Q: How does an antibody grip a helical surface where small alanines and glycines lie among aromatic rings and charges of both signs? That is the problem at this site on an acyl-CoA dehydrogenase from Rhodospirillales.

The target is: MVGRSAVIRRQLTLAINAALGDETRYAAKLQAGGDFGAAKLAWAAIAEIRLALGSCASHDDDVYALHLGESLMDKRRDYLDLWDDPDGIGTSSFSRILDLVDSVT

The starting antibody Fv is: VH: QVQLVQSGAEVKKPGSSVKVSCKASGYTFTDYHIHWVRQAPGQGLEWIGYIYPKIGYTEYNQNFKDKATITADESTNTAYMELSSLRSEDTAFYFCARMAGDSNYWGQGTTVTVSS VL: DIQLTQSPSSLSASVGDRVTMSCKSSQSVIEPYTGRNYLAWYQQKPGKAPKLLIYWASNLASGVPSRFSGSGSGTDFTLTISSLQPEDIATYYCHQYDDLYTFGGGTKLEIK

A model of the two together, with the target as the first chain:
């Protein structure tokens, strides 16, 4: 029998993967459209989000969302230290994923 | 200089499959999408799908989701499109292309002919 | 799903004429964050791959003669050839890349 924390983690993972699919399609659109600066920002944010997800894979289910939220905030800071993003291209990707995490914490 | 070189013409029987290659050179292969576009005889251009080789991400025209499979091999800088369950209406010229802003490179095209 | 309707489907003109052709999209192709129109024009000659003429609705691609120009925004777009040349015999396609990728049905241009 799957516990409540395992159900929450599974549902969160599905929602995050769907959202990342959308963000990836957007980055691809910007690149195909010749907006290479914006595309680079979008791809960089996606890469940092994926690193945060990978860093949290081994956590227990009951603390997963808390640690993922913390890792996403750290990766968002790393992203903003490297990139000037005044239009929020990559920052909006972080906000979308953080909103999902916040919904279960 | 950017080049996209496609594999040669194919003649296939209905029900079989075909795999067309698109070898890229003159740029960093994983940095750009490779699109596939077909043109049936006397018809317009029809987008099939693309792959972004850096992460293996693909997107397809709804009409081709059960027909085409797009892959890439980073070790050979080559994209592939496989068409399955070939029918006579799949007879067309097939192009690969790097379509990005003002930077637009097309392969020479590959004729696929499906006849019994 | 964005549909592109080109008109006319075929067009005949004399060398030196000003030629215009239309592309109408079923919904706006303006990318909301960059403000660009994700609409391009391609020229295709028989047996050859398409050649990019115009990107972002109005930007001339590198190496394309200045007699070609694009105009319009949102849903209504026009390709113009200011003084038709014999080598401009081709089929012209509009192409949108704002929501997936679609081509118009084409306008076939012939010289009288």
């Amino acid at each position: 029998m799957v516990g409540r924390s395992a159900v929450i983690r599974r549902q969160l993972t599905l929602a995050i993967n769907a959202a990342l699919g959308d963000e990836t399609r957007y980055a691809a659109k910007l690149q195909a459209g010749g907006d290479f600066g914006a595309a680079k920002l979008a791809w960089a944010a996606i890469a940092e989000i994926r690193l945060a997800l990978g860093s949290c894979a081994s956590h227990d289910d009951d603390v997963y969302a808390l640690h993922l939220g913390e890792s996403l905030m750290d990766k968002r800071r790393d992203y903003l230290d490297l990139w000037d993003d005044p239009d929020g291209i990559g920052t909006s990707s972080f906000s979308r994923i953080l909103d999902l995490v916040d919904s279960v914490t | 200089q950017v080049q996209l070189v496609q594999s040669g013409a194919e003649v296939k029987k209905p029900g079989s499959s075909v795999k067309v290659s698109c070898k890229a050179s003159g740029y960093t292969f994983t940095d750009y999408h490779i699109h596939w576009v077909r043109q049936a005889p006397g018809q317009g251009l029809e987008w099939i799908g693309y792959i972004y080789p850096k992460i293996g991400y693909t997107e397809y025209n709804q009409n081709f989701k059960d027909k085409a499979t797009i892959t890439a091999d980073e070790s050979t800088n080559t994209a592939y499109m496989e068409l399955s369950s070939l029918r006579s209406e799949d007879t067309a010229f097939y192009f690969c292309a790097r379509m990005a802003g003002d930077s637009n490179y097309w392969g020479q095209g590959t004729t696929v002919t499906v006849s019994s | 799903d964005i549909q592109l309707t080109q008109s006319p489907s075929s067009l005949s003109a004399s060398v030196g004429d000003r030629v215009t052709m239309s592309c109408k999209s079923s919904q706006s192709v303006i990318e909301p964050y960059t403000g660009r129109n994700y609409l391009a024009w391609y020229q295709q000659k028989p047996g050859k791959a398409p050649k990019l003429l115009i990107y972002w609705a109005s930007n001339l691609a590198s190496g394309v003669p200045s007699r070609f120009s694009g105009s319009g925004s949102g849903t209504d777009f026009t390709l113009t050839i200011s003084s038709l040349q014999p080598e401009d015999i081709a089929t012209y396609y509009c192409h949108q890349y704002d929501d997936l990728y679609t081509f118009g049905g084409g306008t076939k241009l012939e010289i009288k």

A: It has to fit closely while giving buried polar groups partners. Every structure and binding effect here is a model's prediction, not an experimental finding. Numbering is sequential along each chain, and each trial modifies the parent sequence, the best design so far.

Q: Heavy-chain Tyr57 rests on target Thr24, and light-chain Arg36 forms a salt bridge with target Asp35. What do p.Tyr57Asn and p.Arg36Lys do to the strength of the complex?

A: They are predicted to weaken it. No reliable pose emerges, but lysine keeps the charge, so lost ring packing or altered reach may matter.

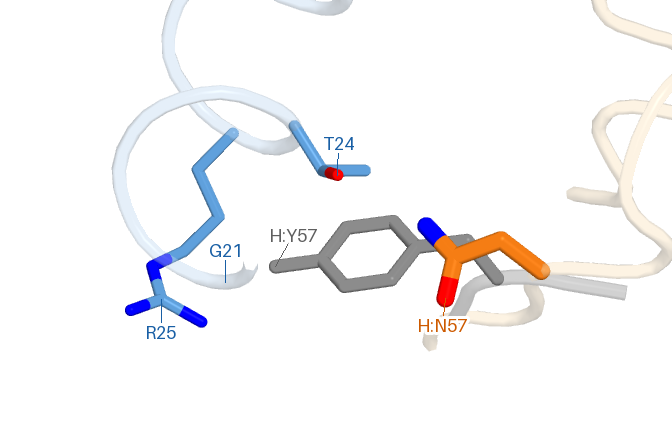
Heavy-chain p.Tyr57Asn, old side chain gray and new orange, with target Gly21, Thr24 and Arg25 in blue. Throughout, dashed lines are the polar contacts of just the one model drawn; only those that persist from model to model count as bonds in the text.

Q: Heavy-chain Gly101 shares a backbone hydrogen bond with target Ala32. Is p.Gly101Arg, with heavy-chain p.Tyr57Gln, a gain or a loss?

A: A predicted loss, with the geometry uncertain. Arginine may not fit where the backbones meet.

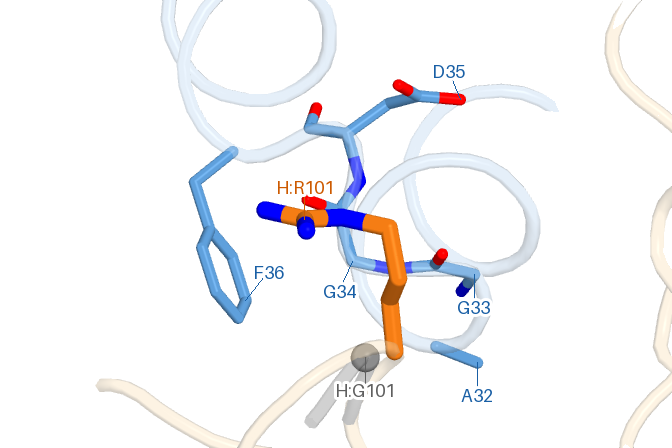
Heavy-chain p.Gly101Arg with target Ala32 through Phe36.

Q: Light-chain Tyr38 touches target Lys29 and Gly33 and hydrogen-bonds to Asp35. After p.Tyr38Leu and heavy-chain p.Tyr57Phe, does the antibody bind more or less avidly?

A: Less avidly, the model suggests. The new contacts are unresolved, but leucine cannot supply that hydrogen bond.

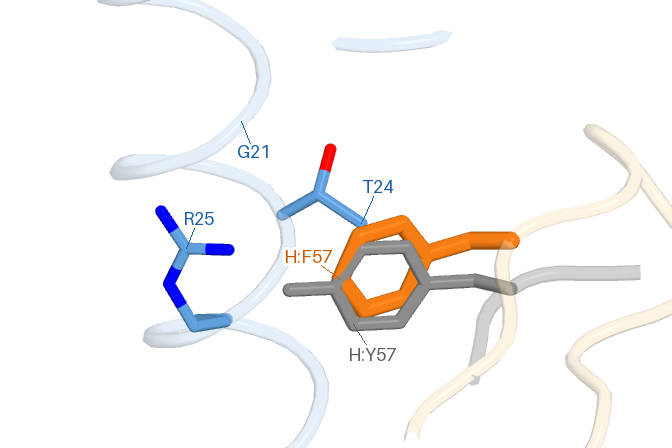
Heavy-chain p.Tyr57Phe with target Gly21, Thr24 and Arg25.

Q: Light-chain Glu31 hydrogen-bonds to target Tyr26, pairs with Lys29 and touches Leu30. What does p.Glu31Asn do alongside heavy-chain p.Tyr57Phe?

A: It weakens predicted binding and leaves the placement unclear. The shorter, neutral asparagine may miss glutamate's partners.

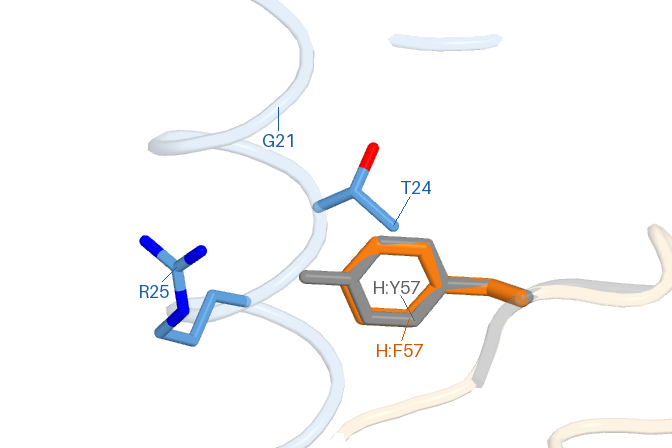
Heavy-chain p.Tyr57Phe beside target Gly21, Thr24 and Arg25.

Q: Heavy-chain Tyr50 meets target Ala28, and light-chain Tyr101 meets target Ala32. Are p.Tyr50Trp and p.Tyr101Trp, plus heavy-chain p.Tyr57Lys, a gain or a loss?

A: A computed loss, without a trustworthy structure. Larger rings could crowd the alanines, and lysine could repel target Arg25.

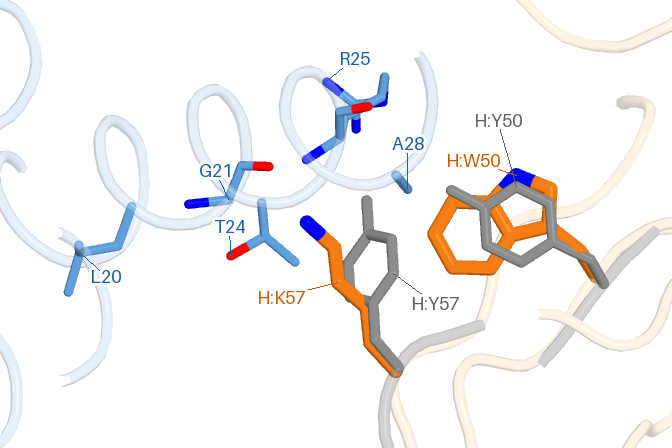
Heavy-chain p.Tyr57Lys and p.Tyr50Trp with target Thr24, Arg25 and Ala28.

Q: Heavy-chain Ile55 leans on target Trp43, and heavy-chain Glu59 pairs with target Arg25. After p.Ile55Val, p.Glu59Phe and light-chain p.Tyr38Ser, is binding tighter or looser?

A: Looser, by prediction. No dependable pose explains it, though giving up a salt bridge and a tyrosine ring is plausibly costly.

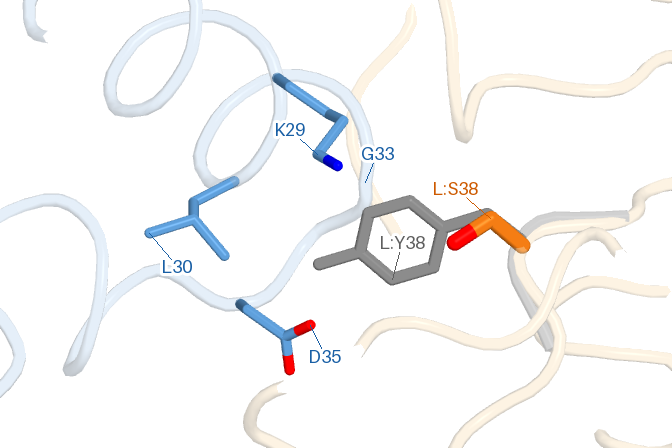
Light-chain p.Tyr38Ser with target Lys29, Gly33 and Asp35.

Q: What does combining heavy-chain p.Gly101Arg, at the backbone contact with target Ala32, and light-chain p.Glu31Ile, at the bond to target Tyr26, do to the complex?

A: It weakens the modelled complex, whose arrangement is uncertain. Arginine may crowd the site, and isoleucine has no polar side-chain group.

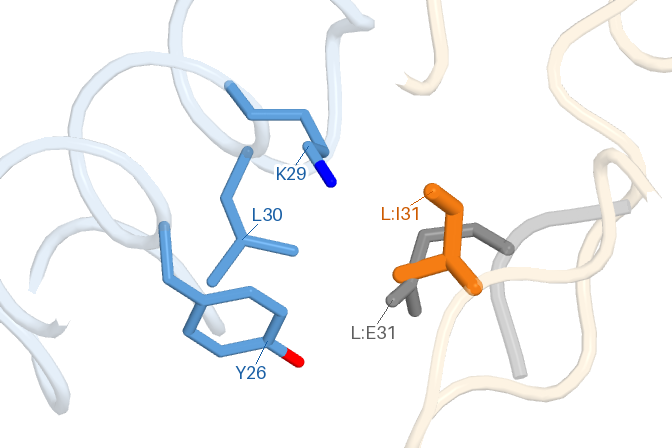
Light-chain p.Glu31Ile with target Tyr26, Lys29 and Leu30.

Q: Is heavy-chain p.Ile55Phe, beside target Trp43, with light-chain p.Tyr38Glu, beside target Asp35, a gain or a loss?

A: An expected loss. The contacts cannot be assigned, but glutamate might repel that aspartate.

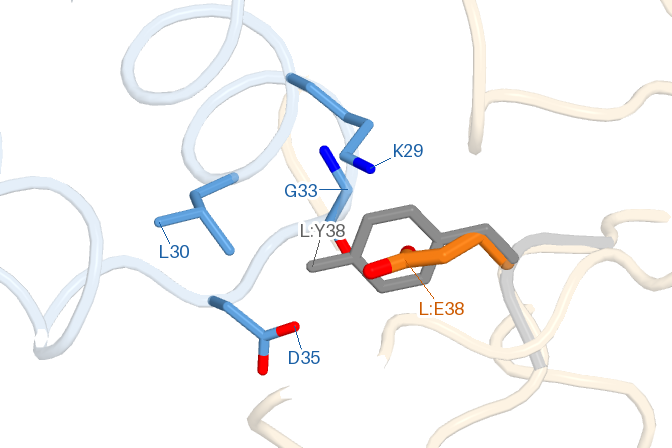
Light-chain p.Tyr38Glu with target Lys29, Gly33 and Asp35.

Q: Light-chain p.Glu31Gly and p.Arg36Trp replace the salt-bridge partners of target Lys29 and Asp35. Does the antibody bind more or less avidly?

A: Less avidly in the prediction, with no settled pose. Stripping polar contacts from both positions may explain it. The starting design remains the parent sequence.

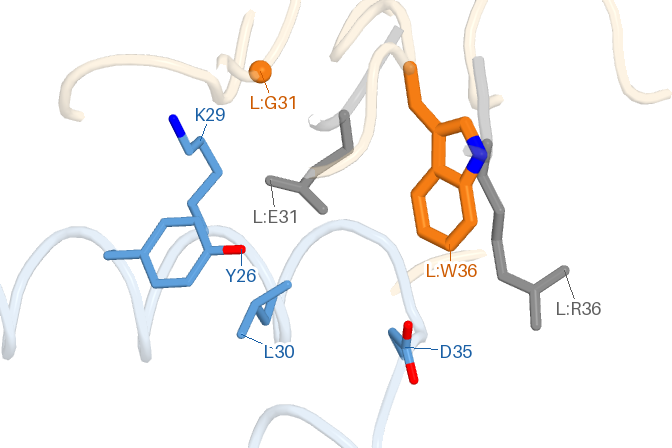
Light-chain p.Glu31Gly and p.Arg36Trp with target Tyr26, Lys29 and Asp35.

Q: What do heavy-chain p.Ile55Val and p.Tyr57Phe do together, at the contacts with target Trp43 and Thr24?

A: They strengthen predicted binding, and both enter the parent sequence. Valine now touches target Thr24, while phenylalanine spreads over Thr24, Arg25 and Ala28, perhaps seating the loop better. Each mutation also appears in losing trials, which casts suspicion on its companions there.

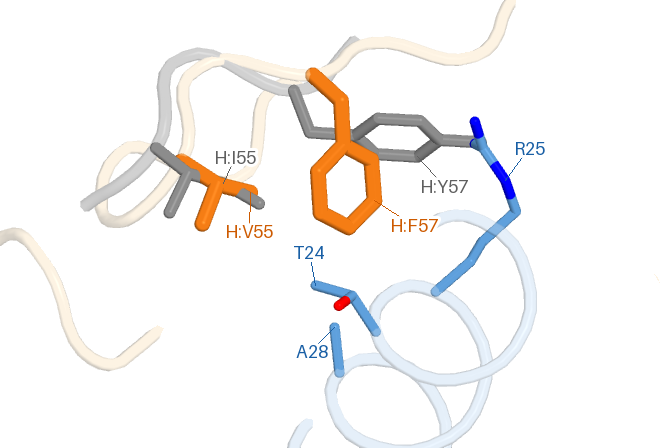
Heavy-chain p.Tyr57Phe and p.Ile55Val with target Thr24, Arg25 and Ala28.

Q: Heavy-chain Ala100 now sits against target Ala32. Is p.Ala100Thr, with light-chain p.Tyr38Leu at the bond to target Asp35, a gain or a loss?

A: A large predicted loss, with no credible placement. Threonine may be too bulky, and every variant lacking light-chain Tyr38 fares worse, although none changes it alone.

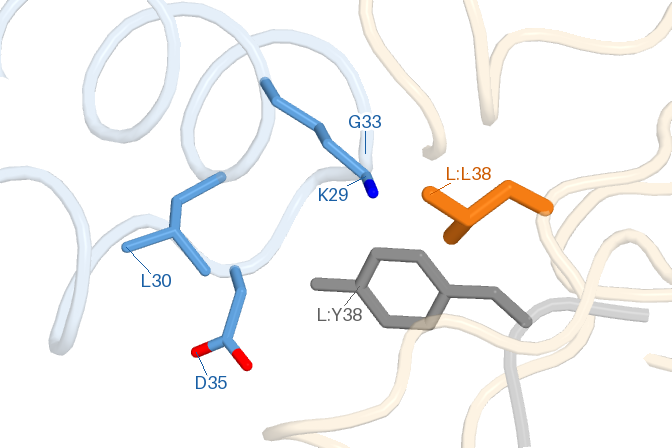
Light-chain p.Tyr38Leu with target Lys29, Gly33 and Asp35.

Q: Heavy-chain Asp31 bonds through its backbone to target Gln31, while light-chain Arg36 and Asp98 form salt bridges with target Asp35 and Lys29. After p.Asp31Glu, p.Arg36His and p.Asp98Phe, is binding tighter or looser?

A: Tighter, as modelled, and all three carry forward. Glutamate keeps the backbone bond, histidine hydrogen-bonds to target Asp35, and phenylalanine lies against target Lys29 while retaining a backbone bond to it. Both salt bridges disappear, as does the one from light-chain Glu31 to that lysine. Packing along the lysine's hydrocarbon stem may compensate.

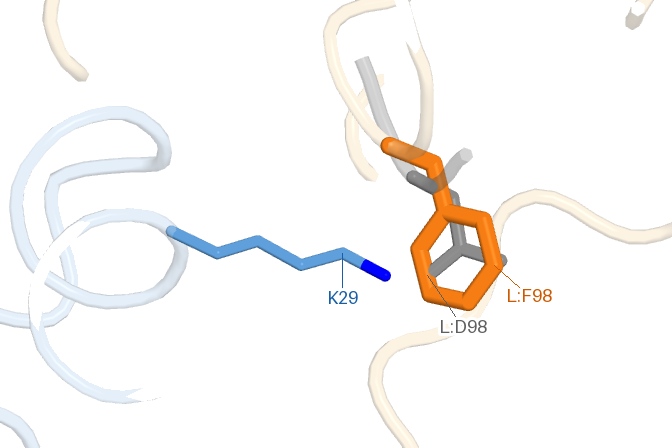
Light-chain p.Asp98Phe with target Lys29.

Q: Heavy-chain Tyr32 contacts target Phe36, and light-chain Tyr33 contacts target Tyr26 and Ile89. What do p.Tyr32Glu and p.Tyr33Ile do to the complex?

A: They are predicted to strengthen it, and both are kept. Glutamate only grazes target Gln31 and Phe36, and isoleucine retains just Ile89. These reduced contacts do not explain the gain.

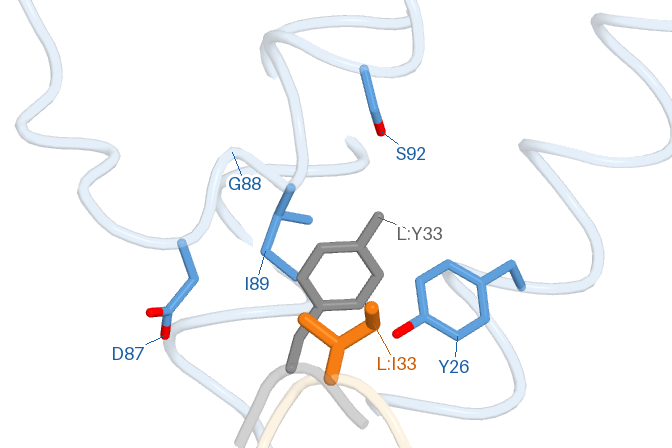
Light-chain p.Tyr33Ile with target Tyr26 and Ile89.

Q: Heavy-chain Tyr52 covers target Ala28, Gln31 and Trp43, and light-chain Tyr97 meets target Gly33. Are p.Tyr52Asp and p.Tyr97Phe a gain or a loss?

A: A large computed loss. Phenylalanine keeps its contact, but aspartate scarcely reaches target Trp43. Heavy-chain Lys54 and Val55 also lose that tryptophan, and heavy-chain His33 loses target Ala32. The missing heavy-chain ring is the likelier cause, as it seems to support the surrounding patch.

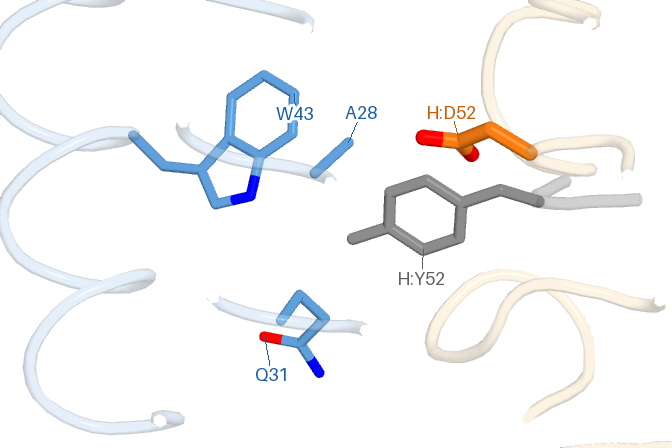
Heavy-chain p.Tyr52Asp with target Ala28, Gln31 and Trp43.

Q: Heavy-chain Glu32 skims target Gln31 and Phe36, while light-chain Ile33 and His36 engage target Ile89 and Asp35. After p.Glu32Gln, p.Ile33Val and p.His36Lys, does the antibody bind more or less avidly?

A: Less avidly, by prediction, so the parent sequence stands. Glutamine and valine keep the same partners, and lysine makes a salt bridge to target Asp35. The contacts offer no clear cause, but an added charge pair evidently guarantees nothing.

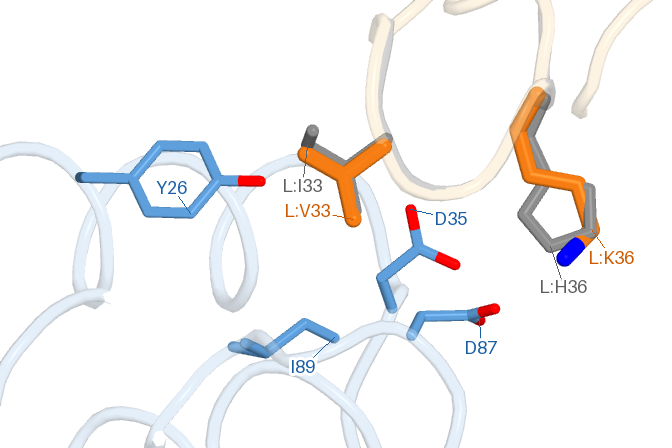
Light-chain p.Ile33Val and p.His36Lys with target Asp35 and Ile89.

Q: Heavy-chain Phe57 spans target Thr24, Arg25 and Ala28, and light-chain Tyr101 touches target Ala32. Heavy-chain Asp102 and light-chain Leu39 have no lasting target contact. What do heavy-chain p.Phe57Leu and p.Asp102Glu, with light-chain p.Leu39Phe and p.Tyr101Asp, do to the complex?

A: They strengthen it in the model, and all four are retained. Leucine only brushes target Arg25 and Ala28, the other three make no persistent contact, and heavy-chain Val55 gains packing against target Thr24. The loops may settle differently, but no single mutation can take the credit.

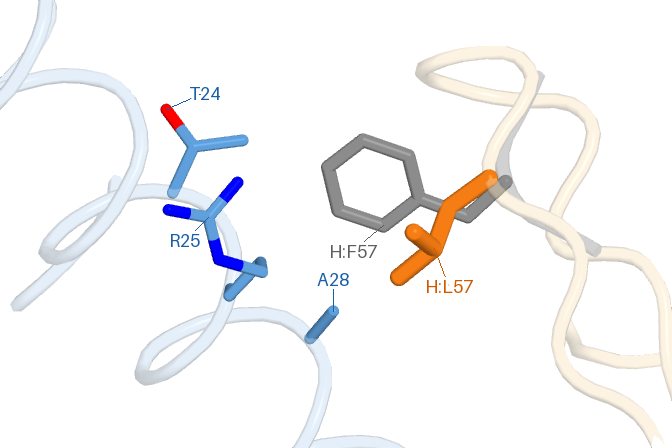
Heavy-chain p.Phe57Leu with target Thr24, Arg25 and Ala28.

Q: Which design comes out best overall?

A: That one, with a confidently modelled interface and predicted binding far better than the start's. Its sequence is: VH: QVQLVQSGAEVKKPGSSVKVSCKASGYTFTEEHIHWVRQAPGQGLEWIGYIYPKVGLTEYNQNFKDKATITADESTNTAYMELSSLRSEDTAFYFCARMAGESNYWGQGTTVTVSS VL: DIQLTQSPSSLSASVGDRVTMSCKSSQSVIEPITGHNYFAWYQQKPGKAPKLLIYWASNLASGVPSRFSGSGSGTDFTLTISSLQPEDIATYYCHQYFDLDTFGGGTKLEIK

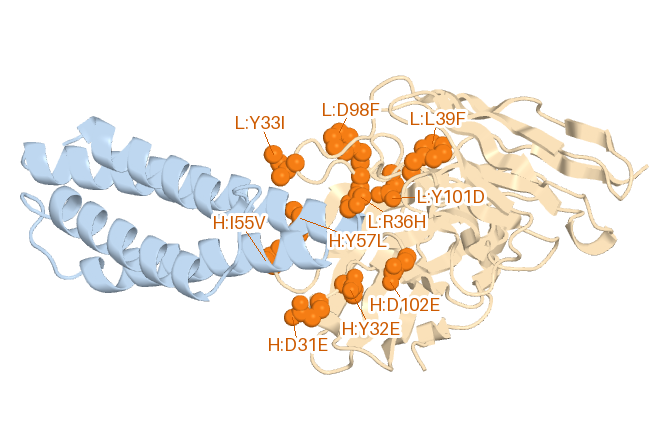
The final complex, target pale blue and binder pale orange, with side chains that differ from the start as orange spheres.

Q: What does this target want from a binder?

A: The predictions favor an aromatic ring at heavy-chain Tyr52, joined by heavy-chain Lys54 and Val55 around target Trp43. Heavy-chain His33 covers target Ala28, Gln31 and Ala32, and the small heavy-chain Ala100 and Ser103 meet target Phe36.

They also favor hydrogen-bond donors around target Asp35, namely light-chain Thr34, His36 and Tyr38, with the rings of light-chain Trp56 and Tyr97 over the neighbouring target glycines. Light-chain Glu31 gives target Tyr26 a polar partner, while the hydrophobic light-chain Ile33 and Phe98 suit target Ile89 and Lys29.

They disfavor replacing light-chain Tyr38 or Glu31, putting aspartate at heavy-chain 52, or putting arginine at heavy-chain 101, though each warning rests on combined mutations. Overall, they favor close packing and hydrogen bonds over preserving every salt bridge.